# Reading a minibinder's interface with a mannose-specific PTS component

The starting design is an 83-residue minibinder that lays two helices and their connecting loop against the mannose-specific EIIBCA component of a PTS system from the Terrabacteria group. The target sequence may represent just one domain. Nothing here was tested at the bench: both the structures and the effects on binding are a model's predictions.

Target: MYIVGVTSCSTGIAHTYMAAEAIKKAAKKLGYKAKVETQGSIGIENKLSKTDIEGADLIIIATDVSMREPERFQGHKVFNCSTEKFIKNRDQALQEAIEFFS

Starting design: GDDDDDDDDDDDDDDDDDDIADYIKLLRKIIEKFKKAKKFMSPSQAKAAVKETIDAFDYIIKKTGGNEEIKRLKREFIEIAAQ

On binder helix 1, Asp22 forms a salt bridge with target Lys25, Leu26 rests against target Tyr17, Met18 and Glu21, and Ile30 meets target Ala14. Binder Lys33 lies along target Tyr17 and Ile42 and pairs with Glu45. In the binder's loop, Met41 covers target Ile13. On helix 2, Glu52 hydrogen-bonds to target Thr11, His15 and the Ala14 backbone, while Ala56 and Ile60 sit against target Met18.

Each mutant is made from, and compared with, the best design so far, called the incumbent. Substitutions always refer to the binder.

## The Tyr17 face and the Thr11 loop

What happens with Lys33→His/Ala49→Ser?

Prediction: The mutant ranks worse. His33 stays against target Tyr17 and Ile42 and adds a hydrogen bond to Tyr17, but the salt bridge to Glu45 disappears. Ser49 moves closer to target Thr11. A shorter, mostly neutral histidine may be a poor replacement for the charged lysine, though the two substitutions cannot be separated.

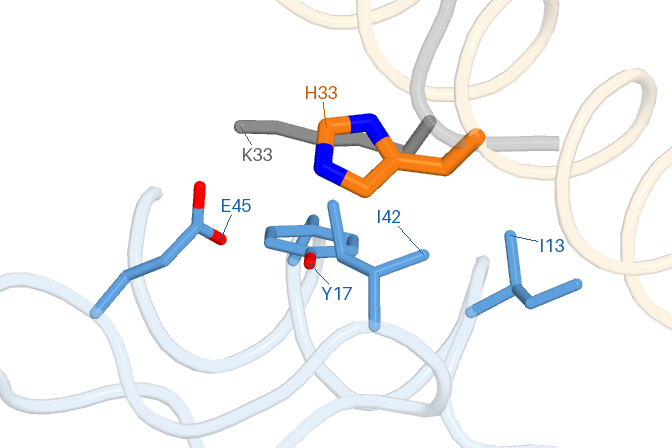
Lys33→His beside target Tyr17, Ile42 and Glu45, with the old side chain gray, the new one orange and target residues blue. Each close-up shows one of several predicted models, with close polar atoms joined by dashes; the description keeps to bonds found in a majority of the models.

How does Asp22→Asn/Glu52→Met fare?

Prediction: A large predicted loss. Neutral Asn22 gives up the salt bridge to target Lys25. Met52 fits against target Cys9, Thr11 and His15 but makes none of glutamate's hydrogen bonds, which suggests that filling this polar site is not enough.

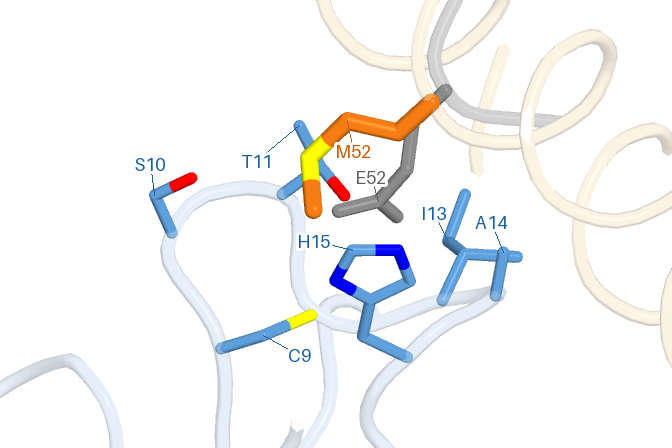
Glu52→Met with target Cys9, Thr11, Ala14 and His15.

What follows from Leu26→Met/Ala49→Tyr?

Prediction: It ranks far worse, and the binder cannot be placed reliably, so the new contacts are unknown. Leu26 had fitted against target Tyr17, Met18 and Glu21, while Ala49 only grazed Thr11 and Ile13. A tyrosine ring might crowd that spot, or methionine might fit less well than leucine.

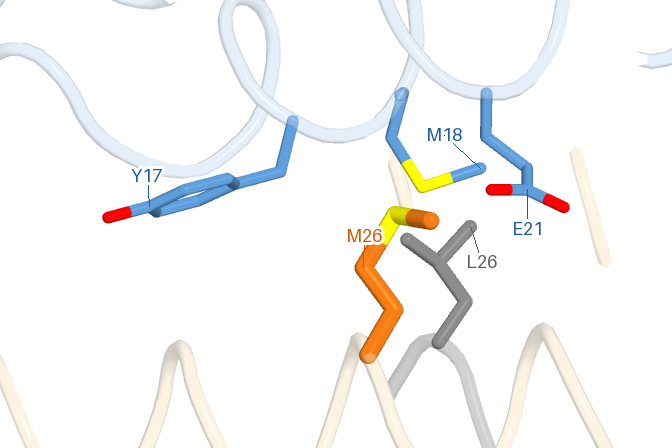
Leu26→Met with target Tyr17, Met18 and Glu21.

## Around Met18, Ile87 and Lys88

What does Ala56→Gly/Tyr59→Trp do on helix 2?

Prediction: It comes out ahead in the prediction and becomes the incumbent. Tyr59 only skimmed target Met18, Ile87 and Lys88, whereas Trp59 settles onto Ile87 and Lys88. Its broad ring plausibly covers the isoleucine and the lysine's hydrocarbon stem better. Gly56 loosens contact with Met18, and its own contribution is unknown. Both substitutions carry forward.

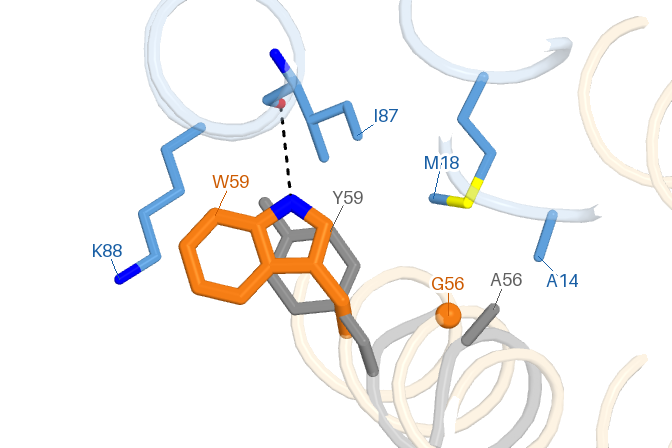
Tyr59→Trp and Ala56→Gly with target Met18, Ile87 and Lys88.

Where does Leu26→Ile/Ala37→Ser/Asp55→Glu land?

Prediction: It is predicted to bind more weakly. Ile26 keeps target Tyr17 and Glu21 but loses Met18, perhaps because branching nearer the backbone changes its reach. Ser37 gains a hydrogen bond to target Ser41, and position 55 stays clear of the target.

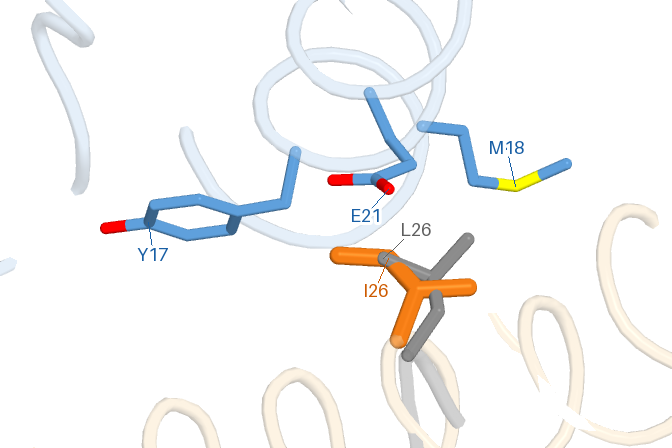
Leu26→Ile with target Tyr17, Met18 and Glu21.

What is the effect of Tyr23→Thr/Glu52→His/Trp59→Ile?

Prediction: The mutant falls far behind in the prediction. Thr23 loses a faint contact with target Arg90. His52 hydrogen-bonds to target Thr11 and His15, where this incumbent's Glu52 engages only Thr11. Ile59 retains target Ile87 and Lys88 and adds Glu84. These contacts do not explain the loss, though the missing carboxylate or large ring may matter.

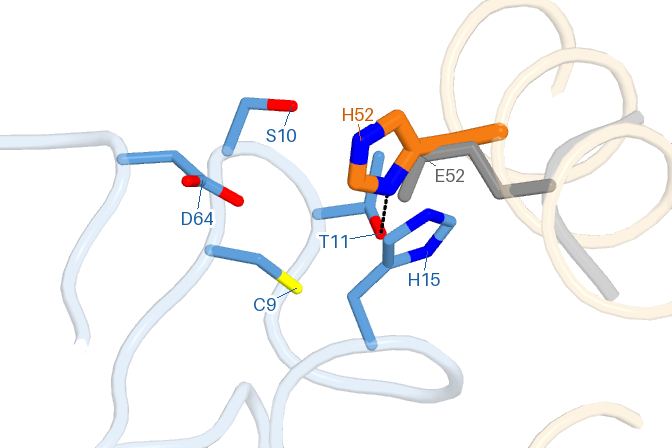
Glu52→His with target Cys9, Thr11 and His15.

How does Ala48→Lys/Asp55→Asn/Ile60→Met compare?

Prediction: It ranks much worse. Lys48 leans on target Thr11, which alanine hardly reached. Asn55 remains off the interface, and Met60 meets target Met18 as isoleucine did. The contacts offer no clear cause.

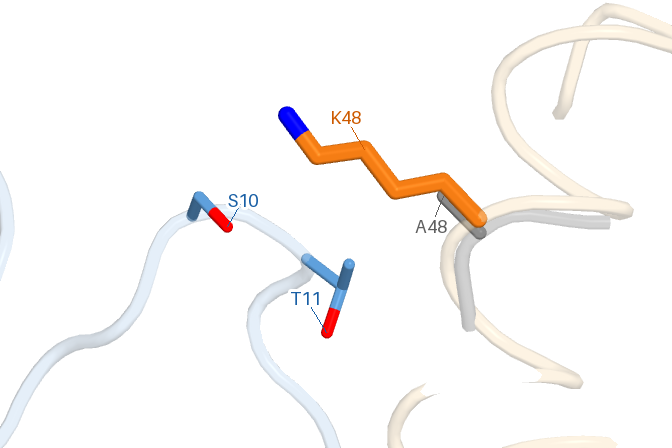
Ala48→Lys with target Ser10 and Thr11.

## The rim and the binder's loop

What comes of Lys39→Arg/Glu68→Ala/Glu76→Arg?

Prediction: Essentially no change, so the incumbent stays. Position 39 on helix 1 and positions 68 and 76 on helix 3 have no lasting target contact before or after, which probably explains why the shift in charge is tolerated.

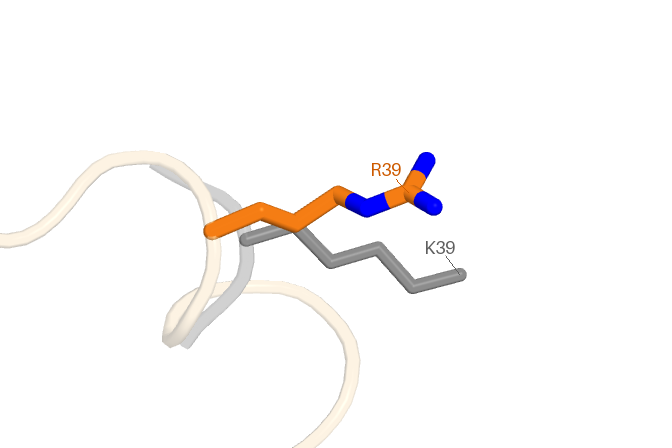
Lys39→Arg, with no target residue near enough to draw.

What happens with Met41→Asn/Trp59→Glu?

Prediction: A predicted loss. Asn41 only brushes target Ile13, which methionine had covered, and Ser41. Glu59 has little contact with target Ile87 or Lys88 and forms no salt bridge with the lysine. Binder Lys63 gains a hydrogen bond to the Lys88 backbone, but that seems not to offset losing nonpolar cover at both sites.

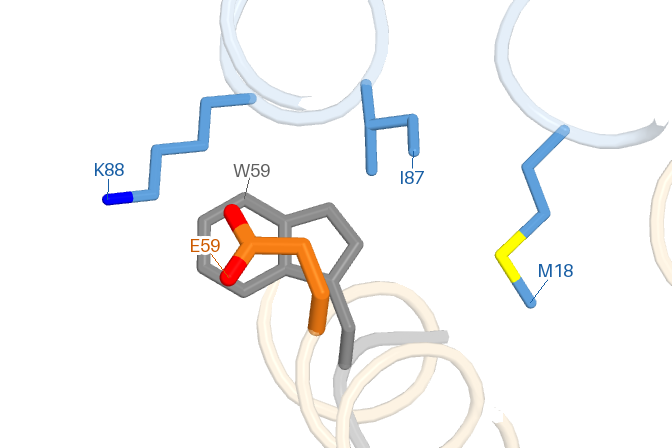
Trp59→Glu with target Met18, Ile87 and Lys88.

How does Asp22→Ser/Glu32→Arg rank?

Prediction: About level with the incumbent, and it is not kept. Ser22 replaces the salt bridge to target Lys25 with a hydrogen bond, so that particular charge pair appears dispensable. Position 32 has no stable target contact either way, while binder Lys29 comes to rest on target Tyr17.

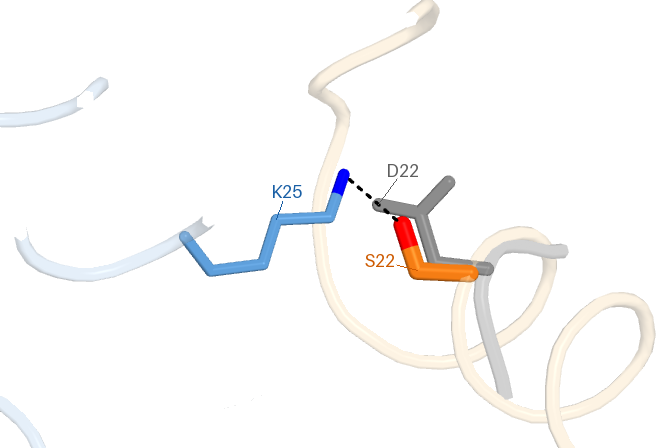
Asp22→Ser with target Lys25.

## Helix 1 from target Lys25 to Ile42

What does Leu26→Tyr/Ala49→Val do?

Prediction: It is predicted to bind far more weakly, with no trustworthy placement on the target. In the incumbent, Leu26 sits against target Tyr17, Met18 and Glu21, and Ala49 against Thr11. Both replacements are larger, so crowding at either site is a reasonable guess.

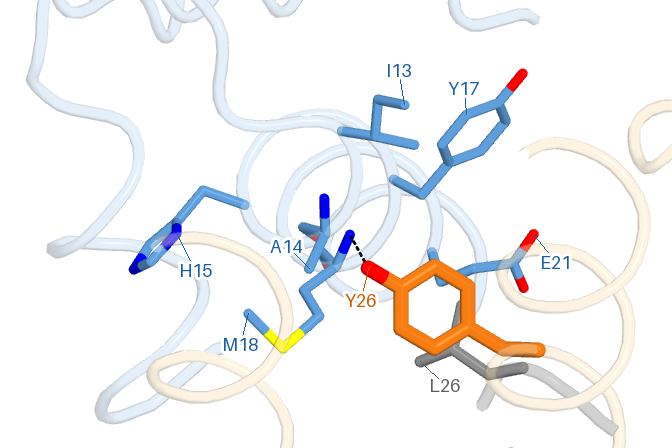
Leu26→Tyr with target Tyr17, Met18 and Glu21.

Where does Lys36→Glu/Glu52→Asp land?

Prediction: It ranks about the same, leaving the incumbent in place. Glu36 lies against target Ile42, which lysine only grazed, and binder Lys29 again meets target Tyr17. Asp52 preserves the hydrogen bond to target Thr11, suggesting that a shorter carboxylate can serve there.

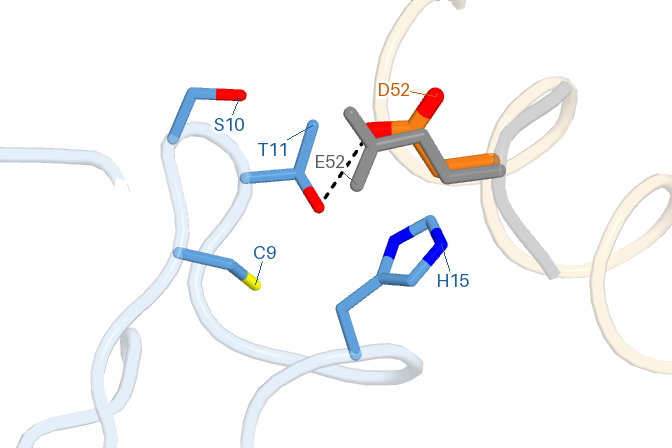
Glu52→Asp with target Cys9, Ser10, Thr11 and His15.

What follows from Glu32→Arg/Lys36→Ile/Ile54→Leu?

Prediction: A predicted gain, and all three substitutions pass into the new incumbent. Ile36 nestles against target Ile42, a nonpolar match that lysine's glancing contact did not supply. Arg32 and Leu54 stay off the target. Binder Lys29 meets target Tyr17, but it also did so in mutants that ranked level. Ile36 is therefore the likeliest contributor, although it was never tested alone.

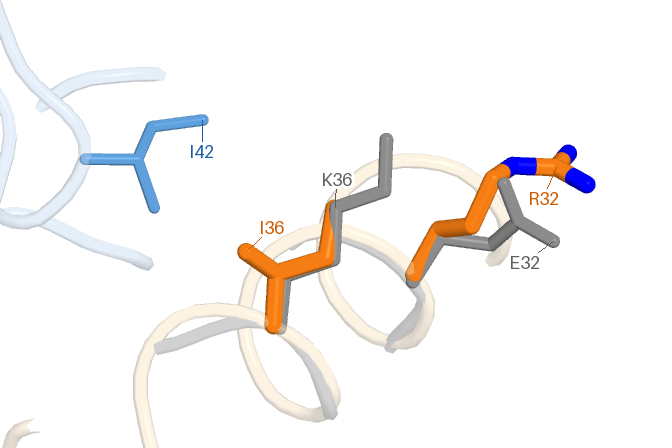
Lys36→Ile and Glu32→Arg with target Ile42.

How does Asp19→Leu/Asp22→Thr/Met41→Gly fare?

Prediction: It comes out far behind in the prediction. In this incumbent, Asp19 forms salt bridges with target Lys25 and Arg90, and Asp22 also pairs with Lys25. Leu19 and Thr22 abolish these pairings. Gly41 leaves target Ile13, and binder Phe34 loses it too. Both the electrostatic and the nonpolar losses could contribute.

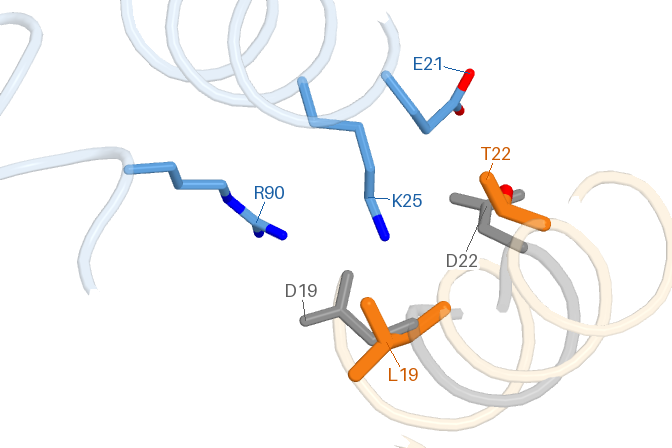
Asp22→Thr and Asp19→Leu with target Glu21, Lys25 and Arg90.

What is the effect of Lys33→Glu/Phe34→Leu/Ala37→Val?

Prediction: A large predicted loss. Glu33 keeps target Tyr17 and Ile42 and hydrogen-bonds to Tyr17, but puts a negative charge beside Glu45, which now pairs with binder Lys29. Leu34 still meets target Ile13, while Val37 shifts from Ile13 to Ser41. Charge repulsion is a plausible cause, consistent with the loss that accompanied His33.

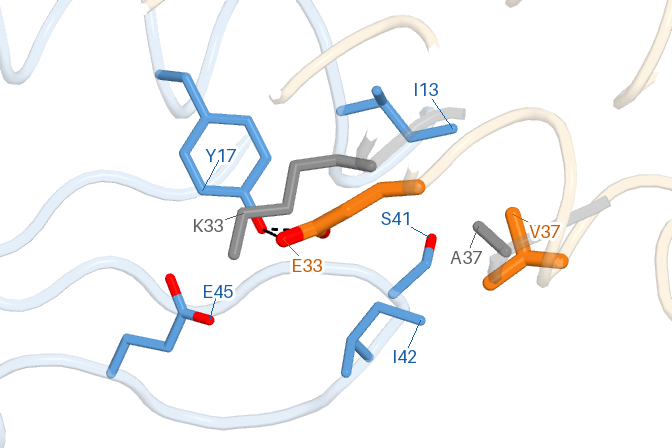
Lys33→Glu and Ala37→Val with target Ile13, Tyr17, Ser41, Ile42 and Glu45.

How does Leu26→Val/Met41→Val/Trp59→Phe compare?

Prediction: It ranks far worse. Val26, like Ile26 earlier, keeps target Tyr17 and Glu21 but misses Met18. Val41 no longer reaches target Ile13, and Phe59 meets Ile87 and Lys88 with a smaller ring. Binder Asp19 also loses its salt bridge to target Lys25. Shrinking all three side chains probably leaves the fit too loose.

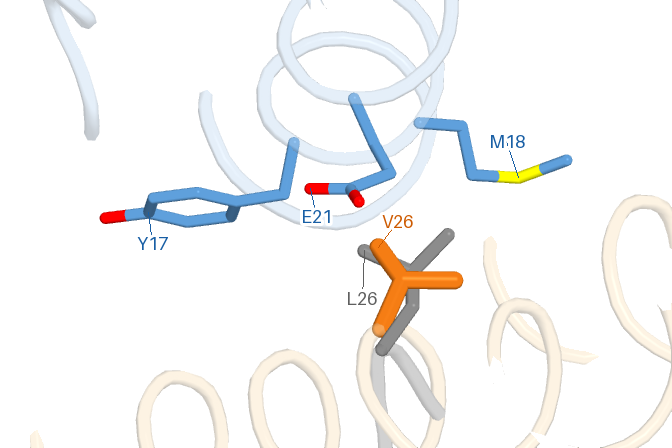
Leu26→Val with target Tyr17, Met18 and Glu21.

## The Thr11, Ala14 and His15 site

What comes of Leu26→Ser/Ile36→Arg/Glu52→Asn?

Prediction: Binding is predicted to be much weaker, and the complex is too uncertain to read new contacts from. The mutant removes the nonpolar side chains facing target Met18 and Ile42. It also removes the carboxylate of Glu52, which in this incumbent hydrogen-bonds to target Thr11 and the backbone of Ala14 and His15. Any of these could be responsible.

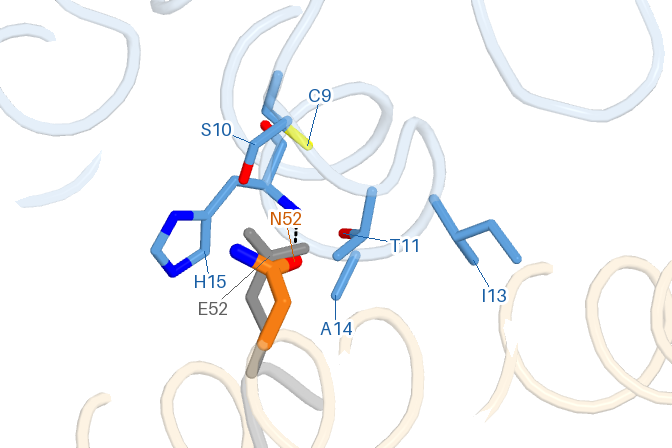
Glu52→Asn with target Thr11, Ala14 and His15.

What happens with Lys33→Arg/Ala48→Gly/Glu52→Lys?

Prediction: The mutant ranks far worse. Arg33 preserves lysine's contacts, including the salt bridge to target Glu45, and Gly48 grazes Thr11 as alanine did. Lys52 touches only Thr11 and makes no hydrogen bonds. Charge reversal is the likeliest cause, since backbone NH groups at the start of a helix, where target Ala14 and His15 appear to sit, generally favor a negative partner.

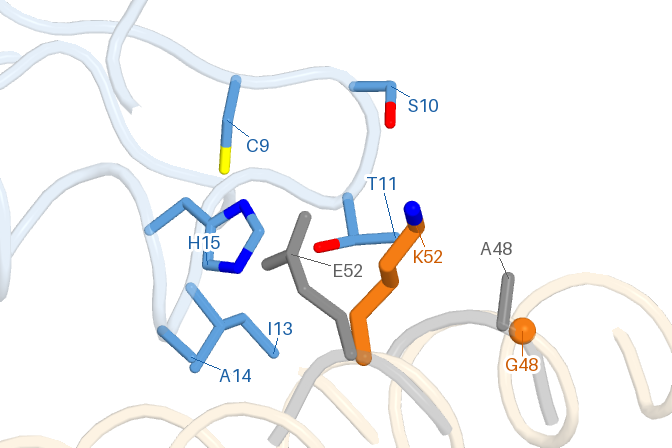
Glu52→Lys and Ala48→Gly with target Thr11, Ala14 and His15.

## The whole interface

The best design combines Glu32→Arg/Lys36→Ile/Ile54→Leu with Ala56→Gly/Tyr59→Trp. It ranks far better than the start, and its interface is predicted with confidence.

Final design: GDDDDDDDDDDDDDDDDDDIADYIKLLRKIIRKFKIAKKFMSPSQAKAAVKETLDGFDWIIKKTGGNEEIKRLKREFIEIAAQ

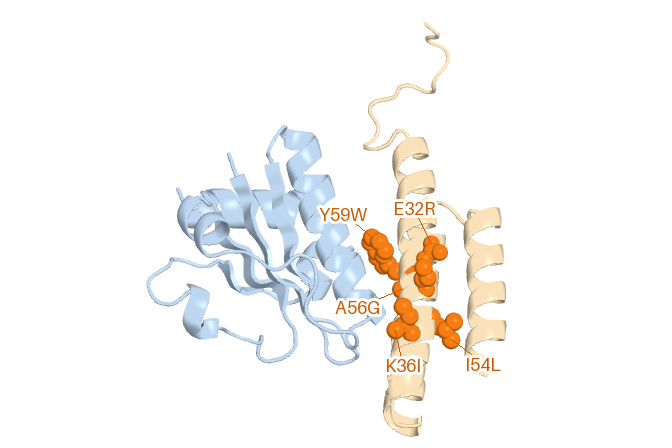
The final complex, with the target pale blue, the binder pale orange and side chains that differ from the start as orange spheres.

## What this target wants from a binder

Every mutant combined substitutions, so preferences at single positions are inferences. The predictions favor a carboxylate at binder position 52, facing target Thr11, Ala14 and His15. Aspartate was tolerated, whereas methionine, histidine, asparagine and lysine all accompanied large losses. They also favor a long, positive side chain at 33 beside target Glu45, and acidic character around 19 and 22 facing target Lys25 and Arg90, although serine was tolerated at 22.

For nonpolar contacts, the predictions favor leucine at 26 against target Tyr17 and Met18, where every replacement came with a loss. They likewise favor methionine at 41 over target Ile13, isoleucine at 36 against Ile42, and tryptophan at 59 across Ile87 and Lys88. Binder Ile30, Phe34, Ala37, Thr53 and Ile60 complete the cover of target Ile13, Ala14, Tyr17 and Met18.

The predictions argue against shrinking these nonpolar anchors, reversing the charge at 33 or 52, or enlarging Ala49 next to target Thr11. Outlying positions such as 39, 68 and 76 appear to allow change but offered no predicted gain.